# Mutating a minibinder against bacterial 2-amino-4-hydroxy-6-hydroxymethyldihydropteridine diphosphokinase

Target sequence: MAIAHIGLGANLGERAETIQAAIAAMRAHPAITVQKVSSLYETEPLEYPDQGWFLNGVAEIETSLAPEALLDVLLDIEHSLHRERTIRFGPRTIDLDLLLLDNQTITTGRLQVPHLRLHARAFVLIPLGEIAPDALHPVFQKTAAELYDHLDRPTIVRRFEGALAVL

Starting binder, the first template: MKLKILEFSRIDNIVFVALENTDDDEPSYYEMYLKIEEDGDLKLDKGVKSTPYGYYPFSPNDPDWEAIKKLVKKYLEELEQ

Every structure and binding effect described here is computed, not measured.

## Variant 1: Lys46Glu

Binder Lys46, on strand 4, rests against target Thr107. What does reversing its charge do?

Result: Predicted binding is reduced, and the template stays. Glu46 hydrogen-bonds to Thr107, but this apparently does not make up for losing lysine's longer chain or positive charge.

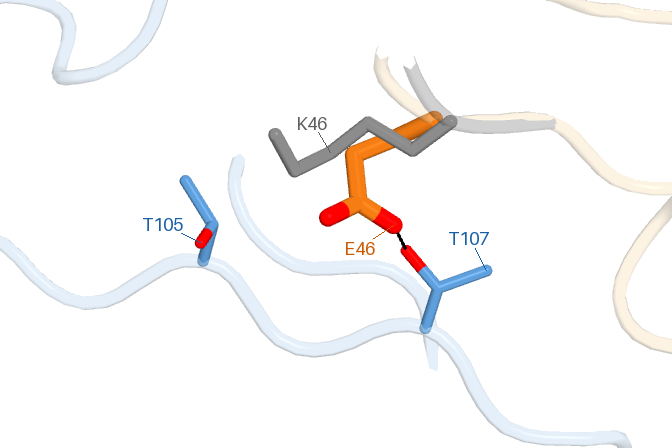
Lys46Glu beside target Thr105 and Thr107, with the old side chain gray, the new one orange and target residues blue. Here and below, any dashes link polar atoms that lie close in one sampled model; a bond that most other predictions lack is treated as absent in the text.

## Variant 2: Glu7Pro + Ile14Leu + Asp45Glu + Tyr55Phe

Binder Glu7, on strand 1, forms salt bridges with target Arg117 and Arg121. Ile14 meets target Val139 and Phe140, Asp45 grazes Val139, and Tyr55 lies against target Gly109. What happens when all four change?

Result: The variant ranks far lower and is dropped. It cannot be placed reliably on the target. Proline is a plausible culprit, since it removes the charge and disrupts strand hydrogen bonding, but its effect is not isolated.

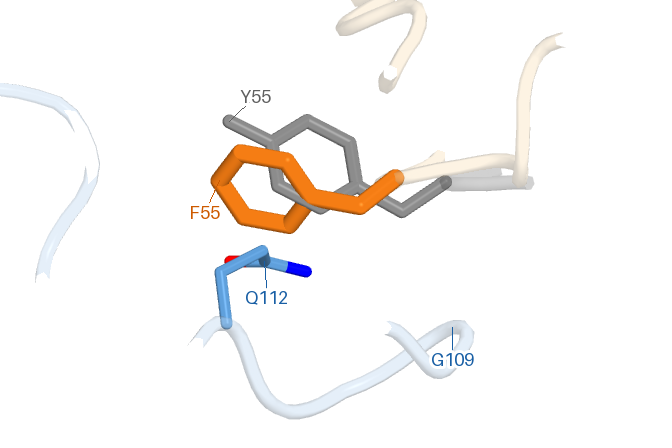
Tyr55Phe with target Gly109 and Gln112.

## Variant 3: Leu76Val

Leu76, in the binder's helix, makes no lasting contact with the target. Does a smaller side chain matter here?

Result: Predicted binding is essentially unchanged, and the template keeps leucine. Valine also stays clear of the interface, which probably explains the tolerance.

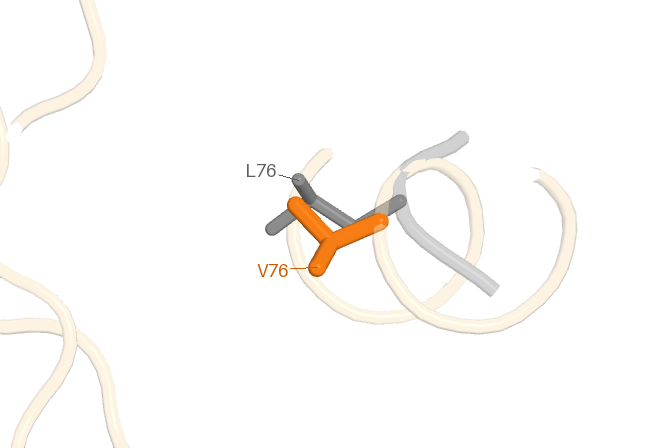
Leu76Val, with no target residue near enough to draw.

## Variant 4: Glu31Met

On strand 3, binder Glu31 touches target Leu116 and forms a salt bridge with target Arg117. How does an uncharged replacement fare?

Result: The mutation is predicted to be harmless but brings no clear gain, so Glu31 stays. Methionine lies against both residues, suggesting that a flexible nonpolar chain can stand in for the salt bridge.

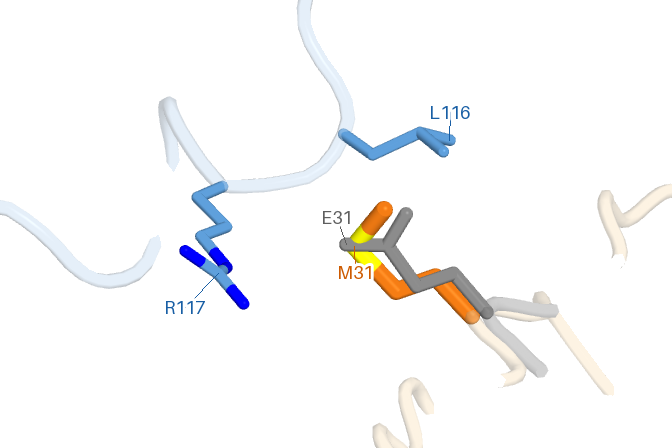
Glu31Met with target Leu116 and Arg117.

## Variant 5: Tyr55Asn

Binder Tyr55, on strand 5, sits against Gly109 in a target loop. What if a small amide replaces the ring?

Result: Predicted binding is improved, and this becomes the template. Asn55 still touches Gly109, so the contacts alone do not explain the gain. Glycine leaves the loop's backbone exposed, which may suit a compact polar neighbor.

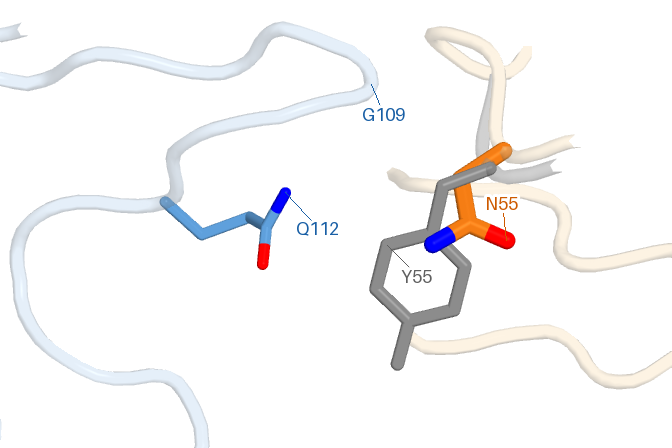
Tyr55Asn with target Gly109 and Gln112.

## Variant 6: Ser9Thr

Binder Ser9, on strand 1, hydrogen-bonds to His119 in a target helix. What does an added methyl group do?

Result: The variant ranks higher, and Thr9 is carried forward. It now nestles against His119. Threonine keeps a hydroxyl, adds nonpolar surface and favors strands, any of which could help.

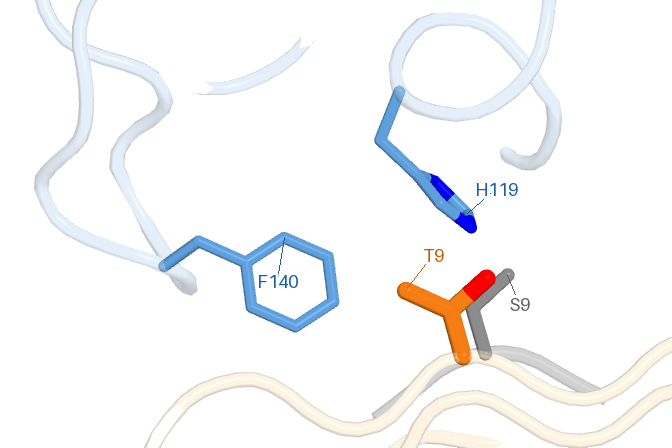
Ser9Thr with target His119 and Phe140.

## Variant 7: Glu31Ile

Binder Glu31 still contacts target Leu116 and pairs with target Arg117. How does a branched hydrophobic residue compare?

Result: Predicted affinity is lower, so the template stands. Ile31 reaches only Leu116, and binder Phe16 also loses contact with Arg117. Because methionine is tolerated without the salt bridge, isoleucine's shape is a likelier problem than the missing charge.

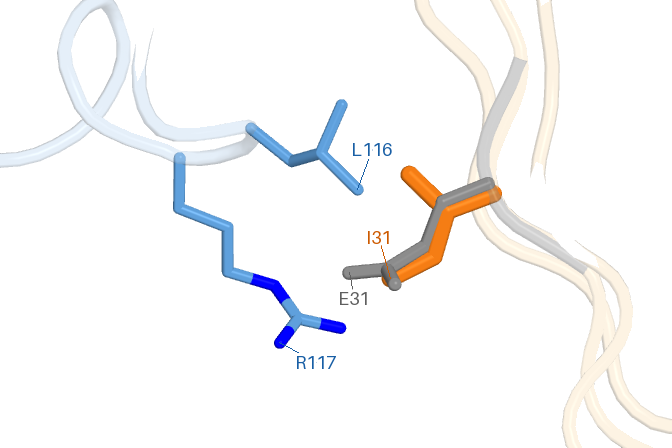
Glu31Ile with target Leu116 and Arg117.

## Variant 8: Phe16Trp + Glu31Ala + Lys49Val + Ser50Phe

Binder Phe16, on strand 2, touches target Leu116, Arg117, His119 and Phe140, while Glu31 engages Leu116 and Arg117. Lys49 and Ser50, on the binder's strand 4, have no stable target partners. What does this combination do?

Result: It is a better predicted binder, and all four mutations enter the template. Trp16 contacts Leu116, Arg117 and His119 and adds a hydrogen bond to the Leu116 backbone, which a phenylalanine ring cannot make. Ala31 and Phe50 both touch Leu116, while Val49 has no regular partner. Elsewhere, binder Arg10 gains a backbone hydrogen bond with target His150, and binder Tyr33 leaves Leu116. A snugger fit around that leucine may explain the gain, though no single mutation can be credited.

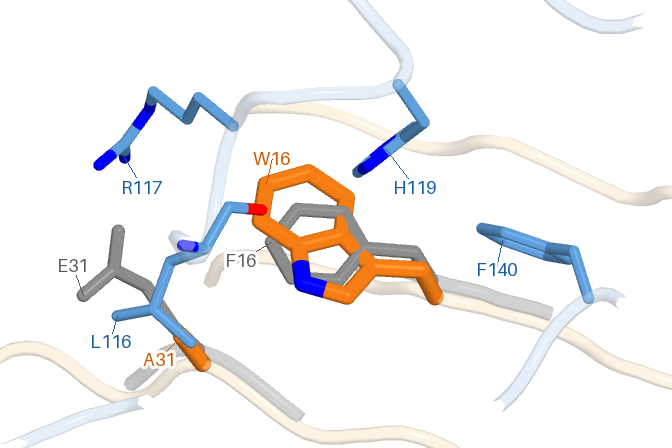
Phe16Trp + Glu31Ala with target Leu116, Arg117, His119 and Phe140.

## Variant 9: Tyr56Lys

Binder Tyr56, on strand 5, only brushes target Gly109. Does a positive charge here make a difference?

Result: The ranking is about the same, and Tyr56 stays. Lysine makes equally faint contact with Gly109, so this position probably contributes little.

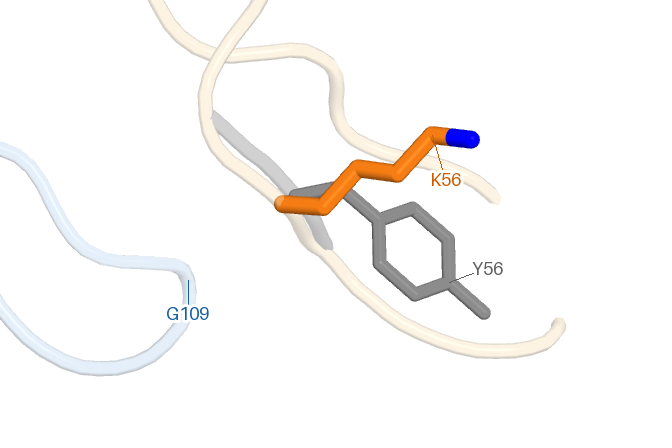
Tyr56Lys with target Gly109.

## Variant 10: Ile11Leu + Asp12Glu + Ile14Ala + Tyr33Phe

Binder Ile11 meets target Phe140, Lys142 and His150, and the adjacent loop residue Asp12 forms a salt bridge with Lys142. Binder Ile14 and Tyr33 cover target Val139 and Phe140, with Tyr33 also reaching His137. What follows from changing their shapes?

Result: Predicted binding is sharply reduced, and the template is kept. No dependable bound arrangement emerges. All four mutations face one largely hydrophobic patch, so together they may spoil its fit, for example by leaving a gap at Ala14.

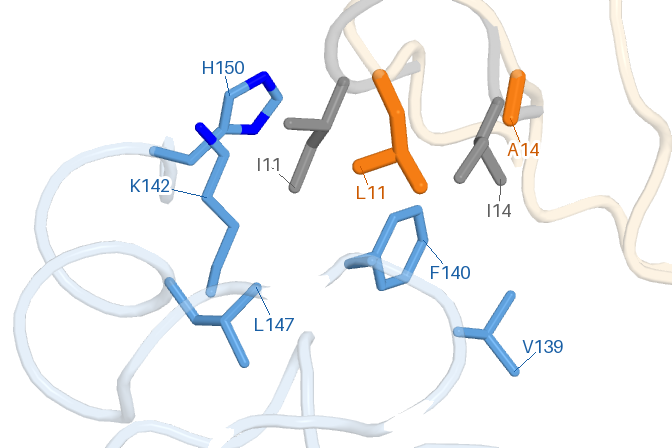
Ile11Leu + Ile14Ala laid onto the template's pose, with target Val139, Phe140, Lys142 and His150.

## Variant 11: Thr9Asn + Arg10Asn + Trp16Thr + Asn55Ser

Binder Thr9 hydrogen-bonds to target His119, and Arg10 has its backbone bond with target His150. Trp16 spans target Leu116, Arg117 and His119, while Asn55 meets target Gly109. How do small polar residues fare at these sites?

Result: This is a much poorer predicted binder and is set aside. Its position on the target is uncertain. Losing tryptophan's broad ring could be costly, but the other mutations may share the blame.

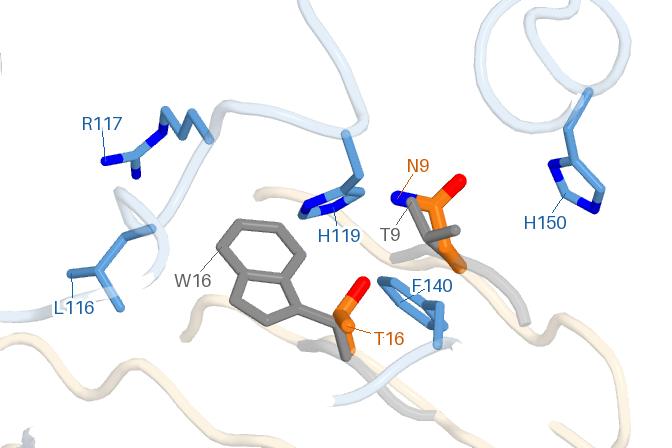
Thr9Asn + Trp16Thr laid onto the template's pose, with target Leu116, Arg117, His119, Phe140 and His150.

## Variant 12: Gly47Val

Binder Gly47, on strand 4, makes only glancing contact with target Thr107. What happens when it gains a side chain?

Result: The mutation is predicted to be very harmful, so glycine stays. Val47 still only skims Thr107. Binder Asn55 gains a hydrogen bond to the target's Gly109 backbone, but Thr9 loses its bond to target His119 and Pro57 parts from target Thr108. These scattered changes suggest that the added bulk shifts how the sheet sits.

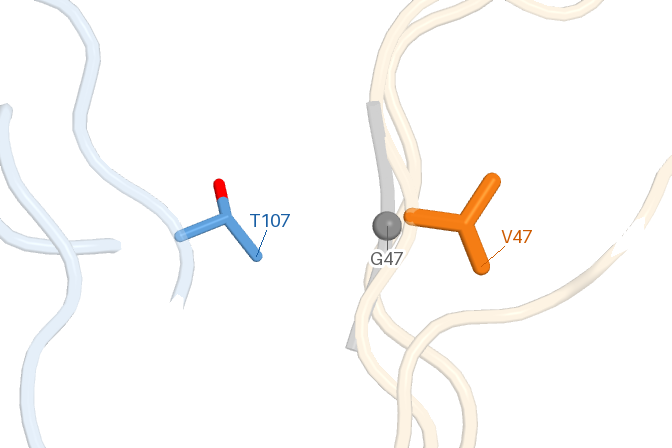
Gly47Val with target Thr107.

## Variant 13: Arg10Gln + Ile14Val + Trp16Glu + Ala31Tyr

Binder Arg10 has a backbone bond with target His150, and Ile14 contacts target Val139 and Phe140. Trp16 and Ala31 both touch target Leu116, with Trp16 extending to Arg117 and His119. What does redistributing bulk and charge do?

Result: Predicted affinity is far lower, and the template remains. The modelled complex is too uncertain to assign contacts. Glutamate may be a poor cover for a leucine, and tyrosine may crowd the site, but neither effect is isolated.

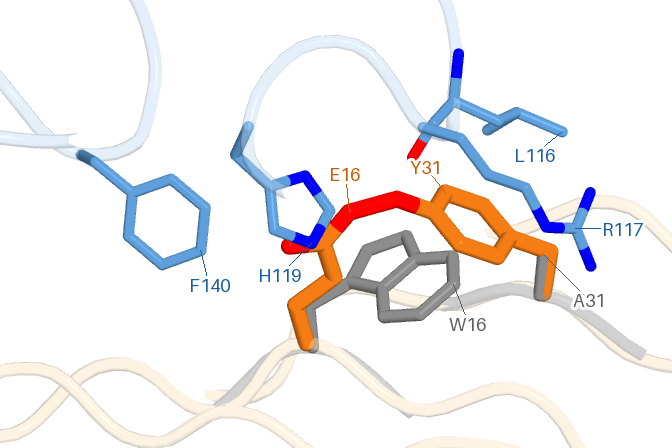
Trp16Glu + Ala31Tyr laid onto the template's pose, with target Leu116, Arg117, His119 and Phe140.

## Variant 14: Asn55Phe

Binder Asn55 lies against target Gly109. How does a nonpolar ring do in its place?

Result: The variant ranks much lower, so Asn55 is retained. Phe55 still touches Gly109, but binder Pro57 moves from target Thr108 to Thr107. Thr9 loses its hydrogen bond to target His119, and Trp16 no longer presses against target Leu116. Together with Tyr55Asn, this suggests that a large ring here seats the binder less well.

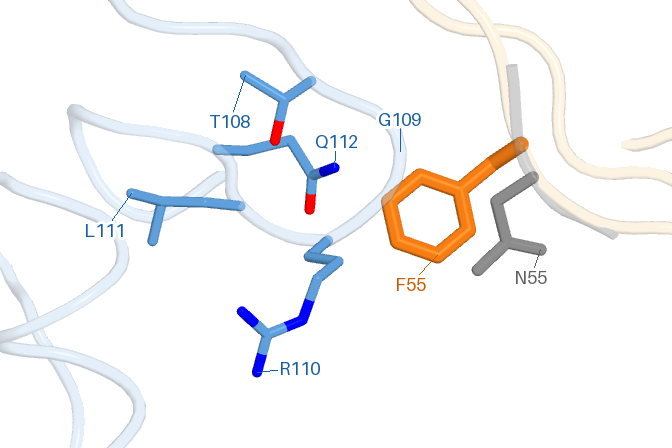
Asn55Phe with target Thr108, Gly109, Arg110, Leu111 and Gln112.

## Variant 15: Asp12Phe + Ala18Val + Val48Leu + Pro57Ser

Binder Asp12 pairs with target Lys142, and Ala18 grazes target Arg117. Val48 contacts target Gln112 and Leu116, while Pro57 rests on target Thr108. What comes of replacing them together?

Result: Predicted binding is greatly reduced, and none is kept. Phe12 touches Lys142 without a salt bridge, Val18 and Leu48 keep the same partners, and Ser57 hydrogen-bonds to the target's Thr107 backbone. Binder Thr9 loses its bond to target His119, and Ala31 loses Leu116. The missing charge pair or proline's lost rigidity may contribute, though the causes cannot be separated.

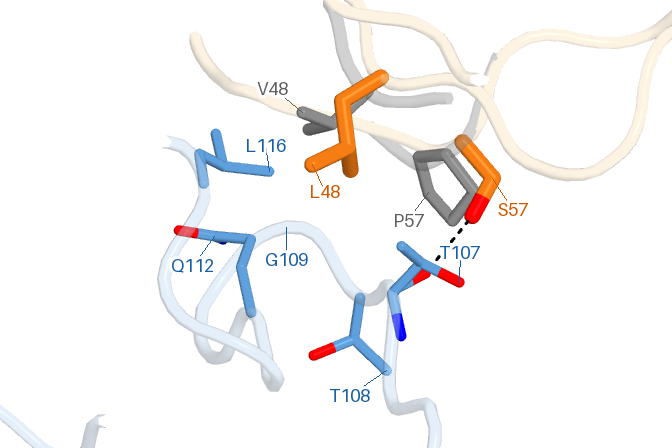
Val48Leu + Pro57Ser with target Thr107, Thr108, Gly109, Gln112 and Leu116.

## Variant 16: Glu7Asp + Thr9Ser + Ile11Glu + Pro57Asp

Binder Glu7 forms a salt bridge with target Arg117, and Thr9 bonds to target His119. Ile11 meets target Phe140, Lys142 and His150, and Pro57 touches target Thr108. How does a more acidic face perform?

Result: The combination is predicted to be strongly harmful and is discarded. It yields no trustworthy placement. A charge beside Phe140 may be unfavorable, and Ser9 reverses an earlier gain, but each mutation's share is unknown.

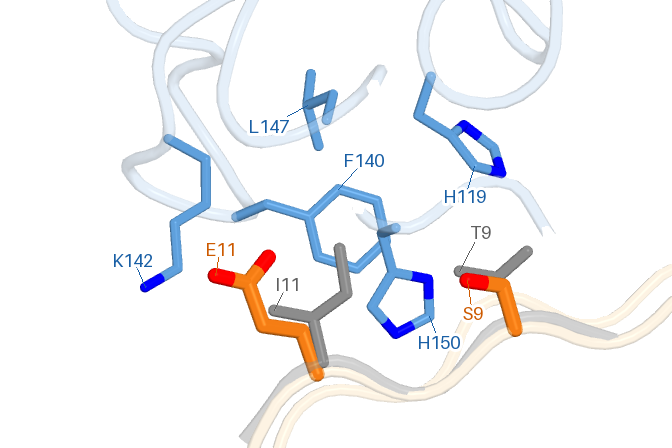
Thr9Ser + Ile11Glu laid onto the template's pose, with target His119, Phe140, Lys142 and His150.

## The final template

Variant 8 is the best design overall and ranks far higher than the start. It carries Ser9Thr + Phe16Trp + Glu31Ala + Lys49Val + Ser50Phe + Tyr55Asn, and its interface is predicted with confidence.

Final sequence: MKLKILEFTRIDNIVWVALENTDDDEPSYYAMYLKIEEDGDLKLDKGVVFTPYGNYPFSPNDPDWEAIKKLVKKYLEELEQ

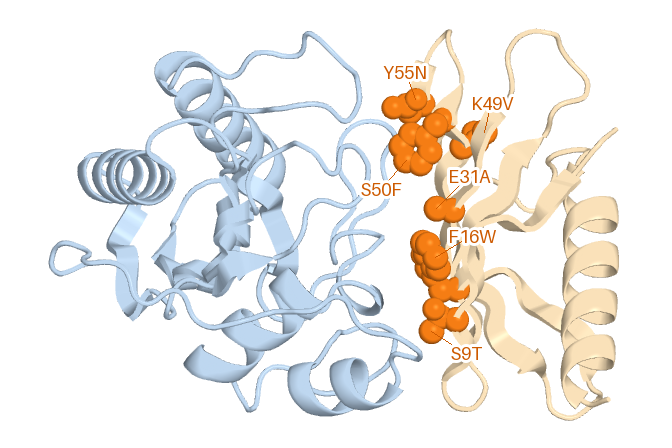
The final complex, with the target pale blue, the binder pale orange and side chains that differ from the start as orange spheres.

## What this target wants from a binder

The predictions favor a sheet that covers two hydrophobic patches. Binder Trp16, Ala31, Val48 and Phe50 surround target Leu116, with tryptophan also bonding to its backbone. Binder Ile11, Ile14 and Tyr33 cover the region around target Val139 and Phe140. Acidic side chains at binder positions 7 and 12 pair with target Arg117 and Lys142. Most of this picture rests on modelled contacts and combined mutations.

Single mutations give firmer guidance. They favor threonine at binder position 9 against target His119, compact asparagine at 55 against target Gly109, glycine over valine at 47, and lysine over glutamate at 46. Positions 56 and 76 tolerate the changes tried.

The predictions argue against aromatic rings at 55 and isoleucine at 31, and against combinations that shrink or charge the residues covering the hydrophobic patches. A new hydrogen bond does not by itself mean better predicted binding, so judge each mutation across the whole interface.